Antibody Fv variants against Photobacterium LafD

The starting design was an antibody Fv that sat against a helical surface of LafD from Photobacterium, held mainly by the heavy chain's CDR-H3 loop and the three light-chain loops.

LafD sequence: MQPNKPVSFNQLTIQIQQAAEDQNWSRLQQLDDALRHLLLAVKSKPITPPQQAQINALKAVHHQAYLALQQAQQLLQQKIATADKEKERLEAYQSANSME

Starting design: VH: QVQLVQSGAEVKKPGASVKVSCKAFGYTFTSYLIHWVRQAPGQGLEWVGWINPKNGLTNYAQKFQGRVTMTRDTSISTAYMELSRLRSDDTAVYYCARSQYLLPAFDIWGQGTMVTVSS VL: DIQMTQSPSSVSASVGDRVTIACRASESIDFSLNWYQQRPGKAPQLLIYAATILQSGVPSRFSGSGSGTDFTLTINSLQPEDFATYYCQQFLRHPFTFGGGTKLEIK

A model of the two together, with the target as the first chain:
């Protein structure tokens, strides 16, 4: 059994896919930070062709995760805006009633 | 063994609808997207759309929006594509294929379903 | 929509030859490209994903290269079973689009 080892590009790819599948957007944002740190760490070292291929696949997966997050945020913003409009109507109605 | 098995060939008249099934074997159906791709005789491949079996969400190519409906039944690990208001240029082999959730690489394909639209 | 252009549309080659097939995207797709092989009468099969990664079970004589807009599929030491049609496919964004195909024929 190996001791603790750093997260590999393949492991990060799997975690990103799982987080997005679970709609765990908080976890996905944490993984975005982990990706940034991993890429910075690799930038100072030579990269093997297999490592470069893994990085390229990870970038493609991360891009798709970003689009999924963006869509989820836009849907949530639309739901909040709808709720705010309904709340404003209800408050106006309640204000009109209580003026009597 | 991982595979996708599709329903048999269909012959339809213009204006009709067709519903093609795609049954998954050997893997967790709800963990992969199902895509539909068609190929007209002697021509290339055209993406129709995908369904996420876990939650039923879909994404259709604009060309098919309003005419295609993708559904699934998770209890029998089966995805469906229904195409309505058929035209002669809808004649094609329709494939289902799976991909990982965030990696749209189609690693397993069904055998294809020939749909012929003729008067 | 992202247009994918393949060249040549067909190529004749002999067993043992080295063959290259080109795919060009109408805009940068980074590494979001896959290659498929389709034998006559059969469903397509995934060869390469993310531009350069060989799918499990695919022979090492296949390789992919390129990024951005220009991509290449290379078959080293062509075998009889490699005579098929090859398609590239972008997956940067919807709708996912395929190249027009390159038919590889035996000379």
């Amino acid at each position: 059994m190996q001791p603790n080892k750093p997260v590999s590009f393949n492991q990060l790819t799997i975690q990103i896919q799982q987080a997005a599948e679970d709609q765990n957007w908080s976890r996905l944002q944490q993984l975005d930070d982990a990706l940034r740190h991993l890429l910075l760490a690799v930038k100072s070292k030579p990269i093997t062709p297999p490592q470069q291929a893994q990085i390229n696949a990870l970038k493609a997966v991360h891009h798709q995760a970003y689009l999924a997050l963006q869509q989820a945020q836009q849907l949530l913003q639309q739901k909040i805006a709808t709720a705010d409009k309904e709340k404003e109507r209800l408050e106006a109605y309640q204000s009109a009633n209580s003026m009597e | 063994q991982v595979q996708l098995v599709q329903s048999g060939a269909e012959v339809k008249k213009p204006g009709a609808s067709v519903k093609v099934s795609c049954k998954a074997f050997g893997y967790t159906f709800t963990s992969y997207l199902i895509h539909w791709v068609r190929q007209a005789p002697g021509q290339g491949l055209e993406w129709v759309g995908w369904i996420n079996p876990k939650n039923g969400l879909t994404n259709y190519a604009q060309k098919f929006q309003g005419r295609v409906t993708m559904t699934r039944d998770t209890s029998i690990s089966t995805a469906y594509m229904e195409l309505s208001r058929l035209r002669s240029d809808d004649t094609a082999v329709y494939y289902c294929a799976r991909s990982q959730y965030l990696l749209p690489a189609f690693d397993i394909w069904g055998q294809g379903t020939m749909v012929t639209v003729s008067s | 929509d992202i247009q994918m252009t393949q060249s040549p549309s067909s190529v004749s080659a002999s067993v043992g030859d080295r063959v290259t097939i080109a795919c060009r995207a109408s805009e940068s797709i980074d590494f979001s490209l896959n290659w498929y092989q389709q034998r006559p009468g059969k469903a397509p099969q995934l060869l390469i994903y993310a531009a350069t990664i060989l799918q499990s079970g695919v022979p090492s004589r296949f390789s992919g290269s390129g990024s951005g807009t220009d991509f290449t599929l290379t078959i080293n030491s062509l075998q009889p079973e490699d005579f098929a049609t090859y398609y590239c496919q972008q997956f940067l964004r919807h709708p996912f689009t395929f190249g027009g195909g390159t038919k590889l024929e035996i000379k």

Numbering runs sequentially along each chain. Heavy Leu102 lay among target Ile16, Gln17, Ala20, Val61, Gln64 and Ala65, while heavy Gln100 hydrogen-bonded to target Gln17. The light chain followed the target from Ala53 to Gln64. Nothing was measured in a lab: the structures were predicted, and every effect was judged from the computed interface.

The first mutant combined heavy Tyr101→Lys with light Asp30→Ser, Phe31→Val and Ser32→Tyr, and ranked far worse than the start. It removed the aromatic rings resting on target Ala20, Glu21 and Asn56 and added a bulky one near target Ala60. The complex could not be placed reliably, and no single substitution could be blamed.

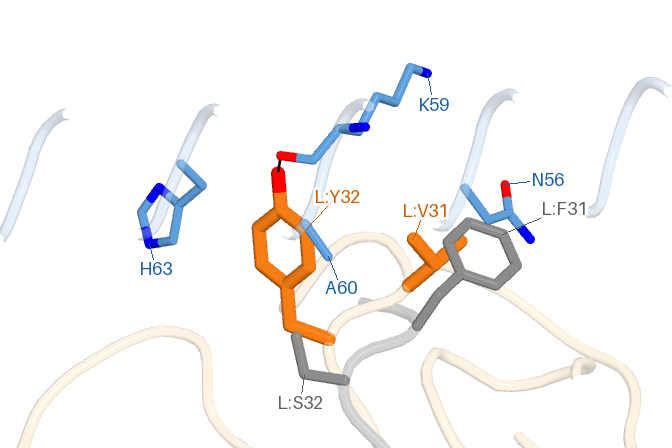
Light Ser32→Tyr and Phe31→Val near target Asn56, Lys59, Ala60 and His63, with old side chains gray, new ones orange and target residues blue. In every panel, a dashed line is a polar contact in that particular model; the description keeps to bonds found in a majority of the models.

With heavy Gln100→Leu and Leu103→Ile plus light Ala50→Gly and Leu92→Phe, computed binding went down. A leucine side chain cannot make the hydrogen bond that heavy Gln100 had made to target Gln17, and the other substitutions altered residues lying against target Val61, Ala57 and His63. The new arrangement was too uncertain to show which mattered.

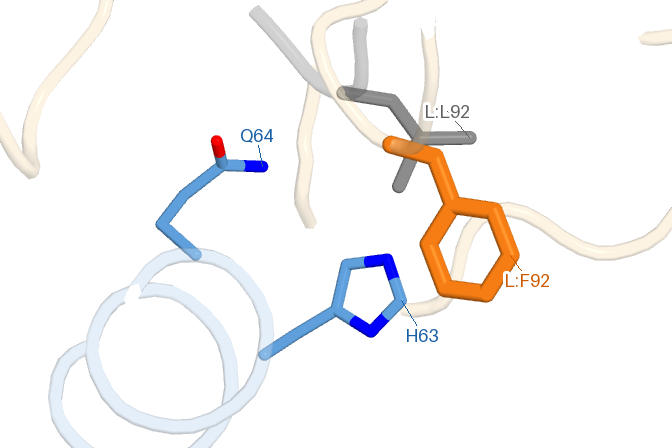
Light Leu92→Phe beside target His63 and Gln64.

Heavy Lys54→Pro, Tyr101→Phe and Leu102→Tyr, together with light Phe31→Trp, ranked far worse. No dependable pose emerged. Tyrosine may have been too large for the space heavy Leu102 had filled between target Ala20 and Val61, although this group did not isolate it.

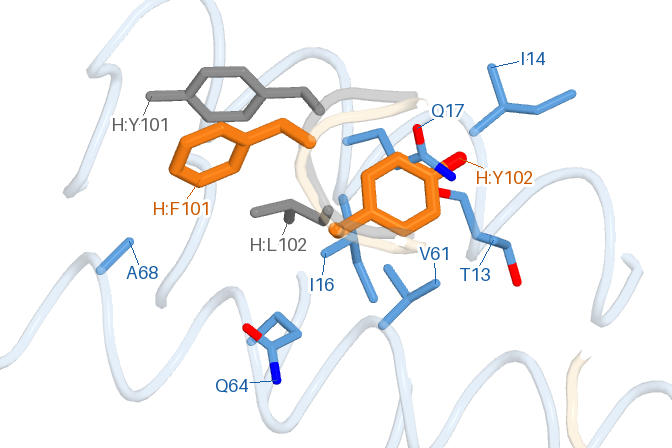
Heavy Leu102→Tyr and Tyr101→Phe, laid onto the earlier pose, near target Ile16, Gln17, Val61 and Gln64.

Light Ile53→Asn improved the modelled interface and became the working design. In CDR-L2, isoleucine had simply rested against target Ala53. Asparagine kept that contact and added a hydrogen bond to the same residue's backbone, a plausible source of the gain. Farther away, heavy Ser31 and Asn55 gained hydrogen bonds to target Glu21 and Gln23 respectively, and heavy Lys54 settled against target Glu21, while heavy Gln100 lost its bond to target Gln17.

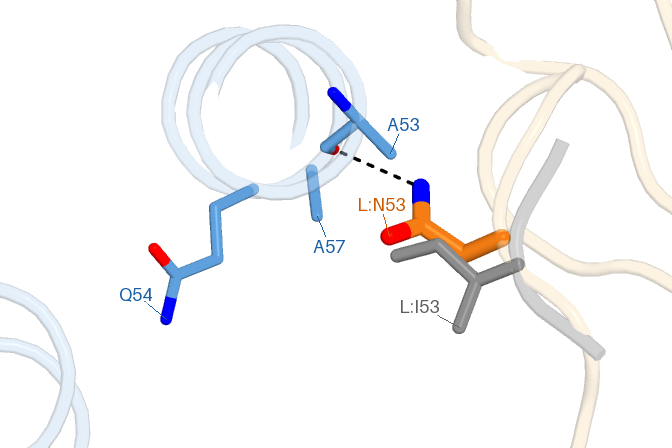
Light Ile53→Asn with target Ala53, Gln54 and Ala57.

Heavy Leu102→Phe was expected to be a much weaker binder than the working design. The ring still touched target Ala20, Gln64 and Ala65 and reached Ala68, but gave up leucine's contacts with target Ile16, Gln17 and Val61. It probably could not sit in the same recess, so extra hydrophobic bulk brought no benefit.

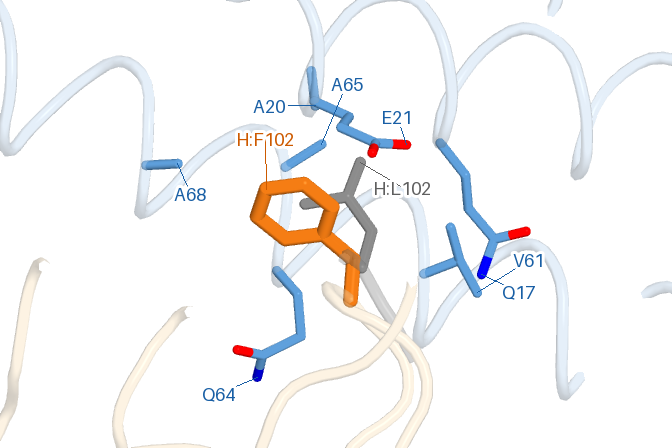
Heavy Leu102→Phe among target Gln17, Ala20, Val61, Gln64, Ala65 and Ala68.

Heavy Ser31→Asp, Tyr101→Phe and Leu103→Asp with light Ala50→Phe sent computed binding sharply down. Without a trustworthy pose, only the old contacts suggested reasons. One new carboxylate replaced a hydrogen-bond partner of the acidic target Glu21, another replaced a leucine against the nonpolar target Val61, and a ring replaced a methyl group at target Ala57.

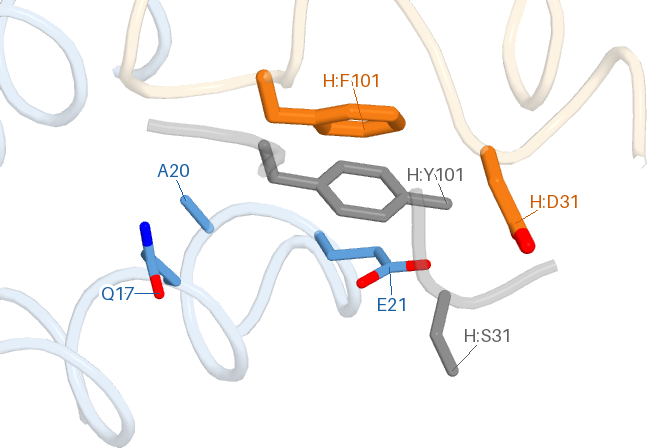
Heavy Tyr101→Phe and Ser31→Asp near target Gln17, Ala20 and Glu21.

Heavy Leu102→Asn made the modelled interface deteriorate badly. Of leucine's partners, only target Gln64 and Ala65 remained, and heavy-chain contacts with target Glu21 and Gln23 were lost too. Asparagine is close to leucine in size, so its polar amide was probably a poor match for this largely nonpolar recess.

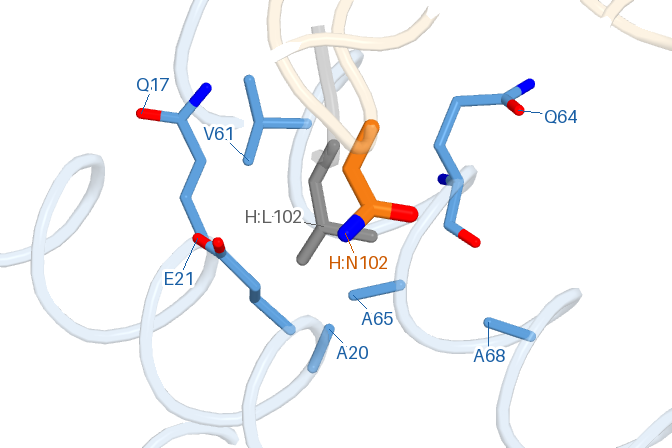
Heavy Leu102→Asn among target Gln17, Ala20, Val61, Gln64 and Ala65.

The heavy Pro104→Glu mutant ranked far worse. Proline had lain against target Gln64, whereas the mutant had no reliable placement. A long, charged side chain may have been hard to accommodate at this point in CDR-H3.

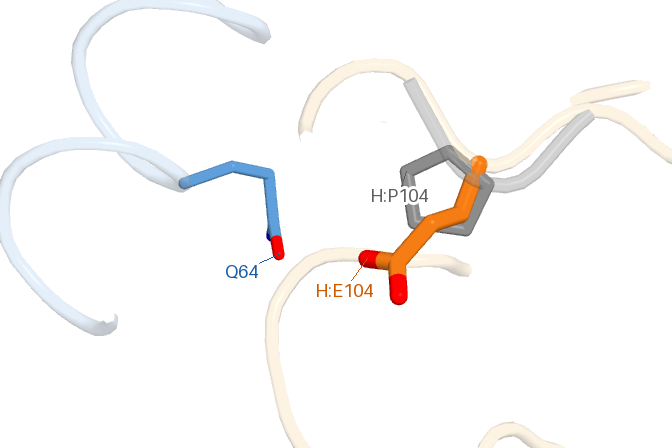
Heavy Pro104→Glu, laid onto the earlier pose, beside target Gln64.

After light Phe91→Asn, computed binding fell steeply. This CDR-L3 phenylalanine had covered target Ala60 while its backbone hydrogen-bonded to target Gln64. The mutant's pose was uncertain, but a small amide presumably could not replace the ring's nonpolar surface.

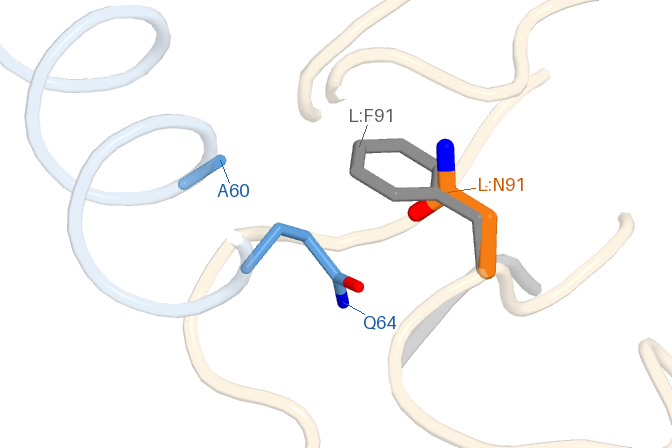
Light Phe91→Asn with target Ala60 and Gln64.

Heavy Tyr101→His ranked worse. Histidine stayed against target Glu21 but lost tyrosine's contact with target Ala20 and its backbone hydrogen bond to target Gln17. Heavy Asn55 also let go of target Gln23. The smaller, more polar ring may have seated this side of the heavy chain less well.

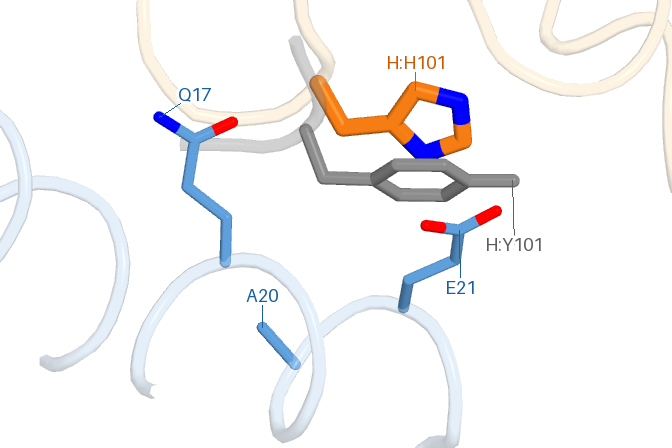
Heavy Tyr101→His near target Gln17, Ala20 and Glu21.

Heavy Lys54→Gln gave a weaker predicted binder. The CDR-H2 lysine had formed salt bridges with target Glu21 and Asp22, whereas neutral glutamine only grazed Glu21. Losing the positive charge beside this acidic patch was the likely cost, and the return of heavy Gln100's hydrogen bond to target Gln17 did not offset it.

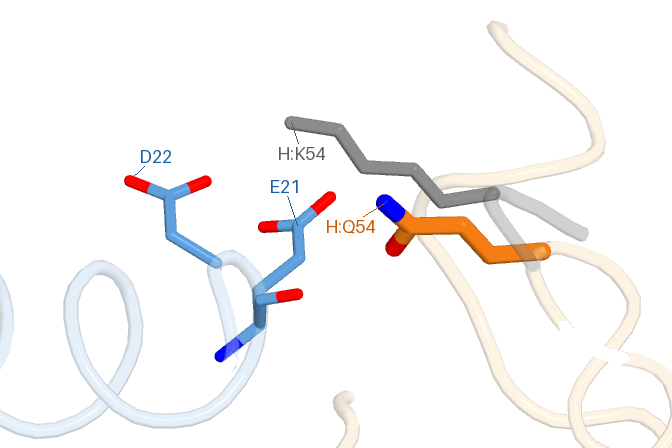
Heavy Lys54→Gln beside target Glu21 and Asp22.

Heavy Tyr101→Leu and Leu103→Met with light Phe31→Val and Leu92→Tyr ranked better, and all four entered the working design. Heavy Leu101 touched only target Glu21, and heavy Met103 lay against target Ala57 instead of Val61. Light Val31 kept target Asn56 but left Lys59, which formed a salt bridge with light Asp30. Light Tyr92 held on to target His63 but lost the backbone bond to Gln64, against which light Phe91 now packed. These gains may have outweighed the losses, which included heavy Lys54's salt bridge to target Asp22, but no substitution could be credited alone.

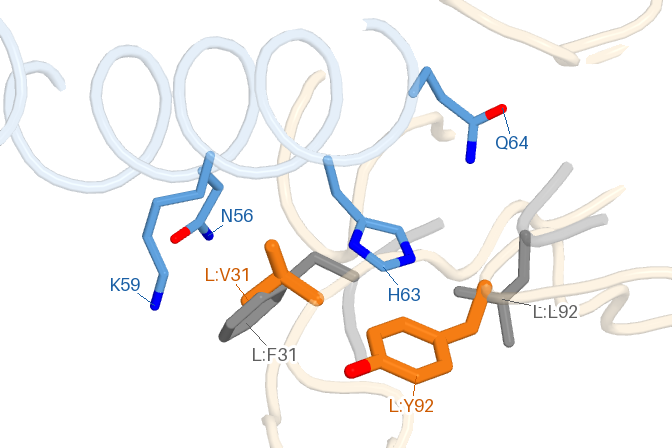
Light Leu92→Tyr and Phe31→Val with target Asn56, Lys59, His63 and Gln64.

With heavy Leu102→Thr, computed binding went up, and the substitution was carried forward. Threonine gave up target Ile16, Ala20 and Gln64, but stayed against Gln17, Val61 and Ala65 and added a hydrogen bond to Gln17. Its hydroxyl and methyl groups apparently served the polar and nonpolar parts of the recess together. Phenylalanine and asparagine had both lost target Gln17 and Val61.

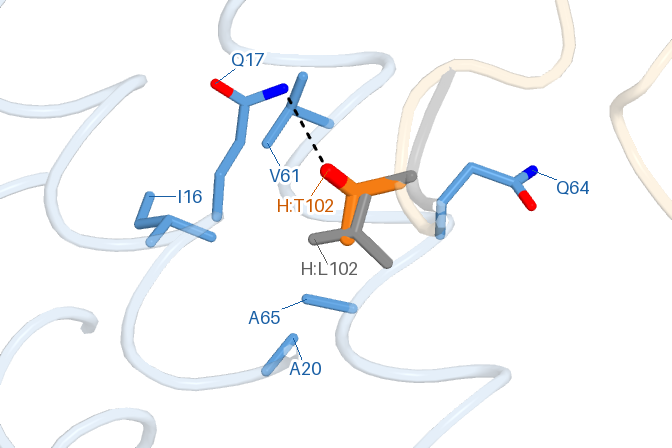
Heavy Leu102→Thr among target Ile16, Gln17, Ala20, Val61, Gln64 and Ala65.

Heavy Thr102→Leu and Pro104→Gln with light Asp30→Ser and Ser32→Tyr ranked far below the new working design. The mutant lacked the hydroxyl bonded to target Gln17, the proline against target Gln64 and the charge paired with target Lys59, and it added bulk near target Ala60. No convincing complex was predicted, leaving these effects unresolved.

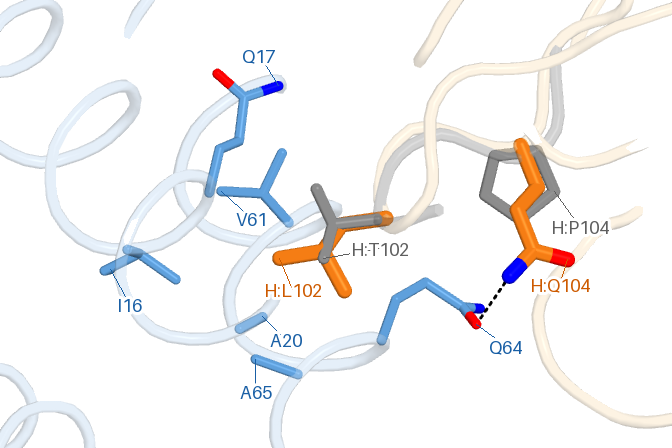
Heavy Thr102→Leu and Pro104→Gln near target Gln17, Val61, Gln64 and Ala65.

Under heavy Trp50→Tyr plus light Ala50→Arg, Asn53→Leu and Tyr92→Trp, the modelled interface deteriorated greatly. Heavy Tyr50 gained a hydrogen bond to target Gln71, light Arg50 lay on target Ala57 and Ala60, and light Trp92 kept the contacts with target His63. However, light Leu53 had no stable partner, and light Thr52's hydrogen bond to target Asn56 disappeared, as did light Asp30's salt bridge and heavy Gln100's hydrogen bond. A disturbed CDR-L2 was one possible cause.

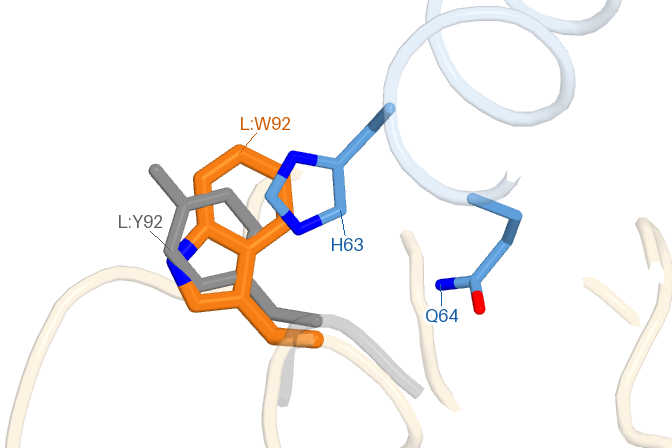
Light Tyr92→Trp beside target His63 and Gln64.

Light Asn53→Asp was expected to be a far weaker binder. Aspartate still touched target Ala53 but no longer hydrogen-bonded to its backbone. The two side chains have nearly the same shape, which suggested that this position needed the amide's hydrogen-bond donor, tolerated a negative charge poorly, or both.

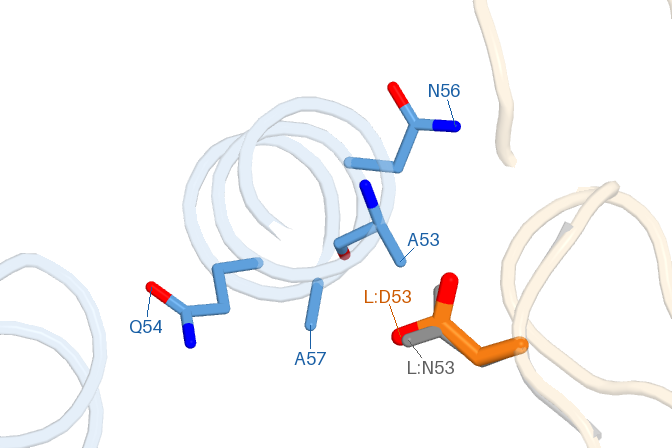
Light Asn53→Asp with target Ala53, Gln54, Asn56 and Ala57.

Heavy Pro104→Ser left computed binding about level, and the working design kept proline. Serine replaced packing against target Gln64 with side-chain and backbone hydrogen bonds, and heavy Met103 gained contacts with target Ala57, Val61 and Gln64. Meanwhile light Phe91 lost its hold on target Gln64, and heavy Lys54 its bond to the backbone of target Glu21. The exchanges seemed to cancel.

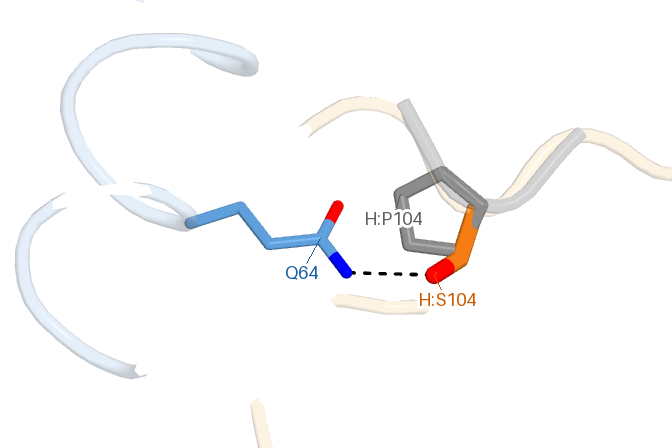
Heavy Pro104→Ser beside target Gln64.

Heavy Thr102→Ile and Pro104→His with light Asn53→Leu and Tyr92→Glu ranked worse. The Fv shifted on the target. Heavy Ile102 packed more widely but lacked the hydrogen bond to target Gln17, and heavy His104 hardly reached target Gln64. Light Leu53 traded the bond to target Ala53 for packing on Asn56 and Ala57, while light Glu92 hydrogen-bonded to target His63. The new contacts apparently did not repay the lost ones, though individual effects could not be separated.

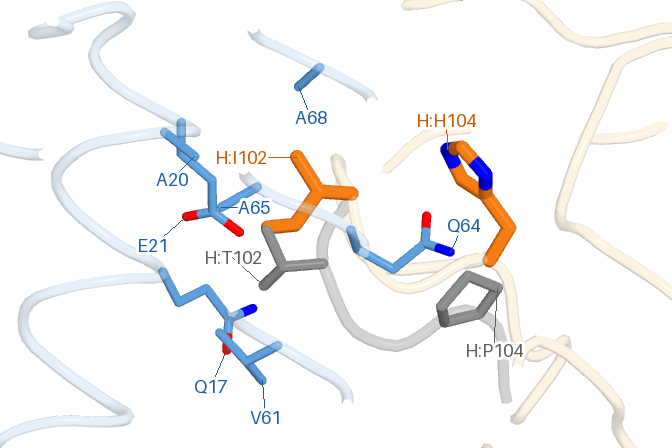
Heavy Thr102→Ile and Pro104→His near target Gln17, Ala20, Glu21, Gln64 and Ala65.

The best design overall carried heavy Tyr101→Leu, Leu102→Thr and Leu103→Met with light Phe31→Val, Ile53→Asn and Leu92→Tyr. It ranked far better than the start, and its interface was predicted with confidence.

Final design: VH: QVQLVQSGAEVKKPGASVKVSCKAFGYTFTSYLIHWVRQAPGQGLEWVGWINPKNGLTNYAQKFQGRVTMTRDTSISTAYMELSRLRSDDTAVYYCARSQLTMPAFDIWGQGTMVTVSS VL: DIQMTQSPSSVSASVGDRVTIACRASESIDVSLNWYQQRPGKAPQLLIYAATNLQSGVPSRFSGSGSGTDFTLTINSLQPEDFATYYCQQFYRHPFTFGGGTKLEIK

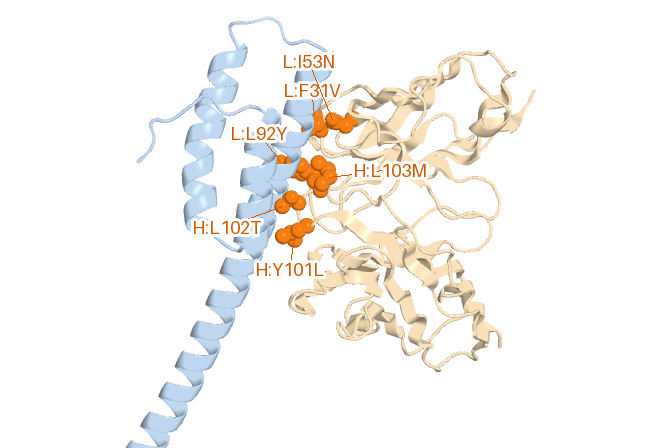
The whole final complex, with LafD pale blue, the Fv pale orange and side chains that differ from the start as orange spheres.

On the heavy chain, the predictions favored a compact residue at 102 that reached both target Gln17 and Val61, best of all a hydrogen-bonding threonine. Around it they favored heavy Lys54 beside target Glu21, and proline or serine at heavy 104 against target Gln64. On the light chain, they favored asparagine at 53 for the backbone of target Ala53, and phenylalanine at 91 over target Ala60 and Gln64.

Other contacts in the best design involved positions varied only in groups: heavy Gln100 with target Gln17, heavy Leu101 with target Ala20 and Glu21, light Asp30 with target Lys59, light Val31 with target Asn56, and light Tyr92 with target His63. The predictions argued most strongly against phenylalanine or asparagine at heavy 102, acidic residues at heavy 104 or light 53, and a small polar residue at light 91. Histidine at heavy 101 and glutamine at heavy 54 were also disfavored.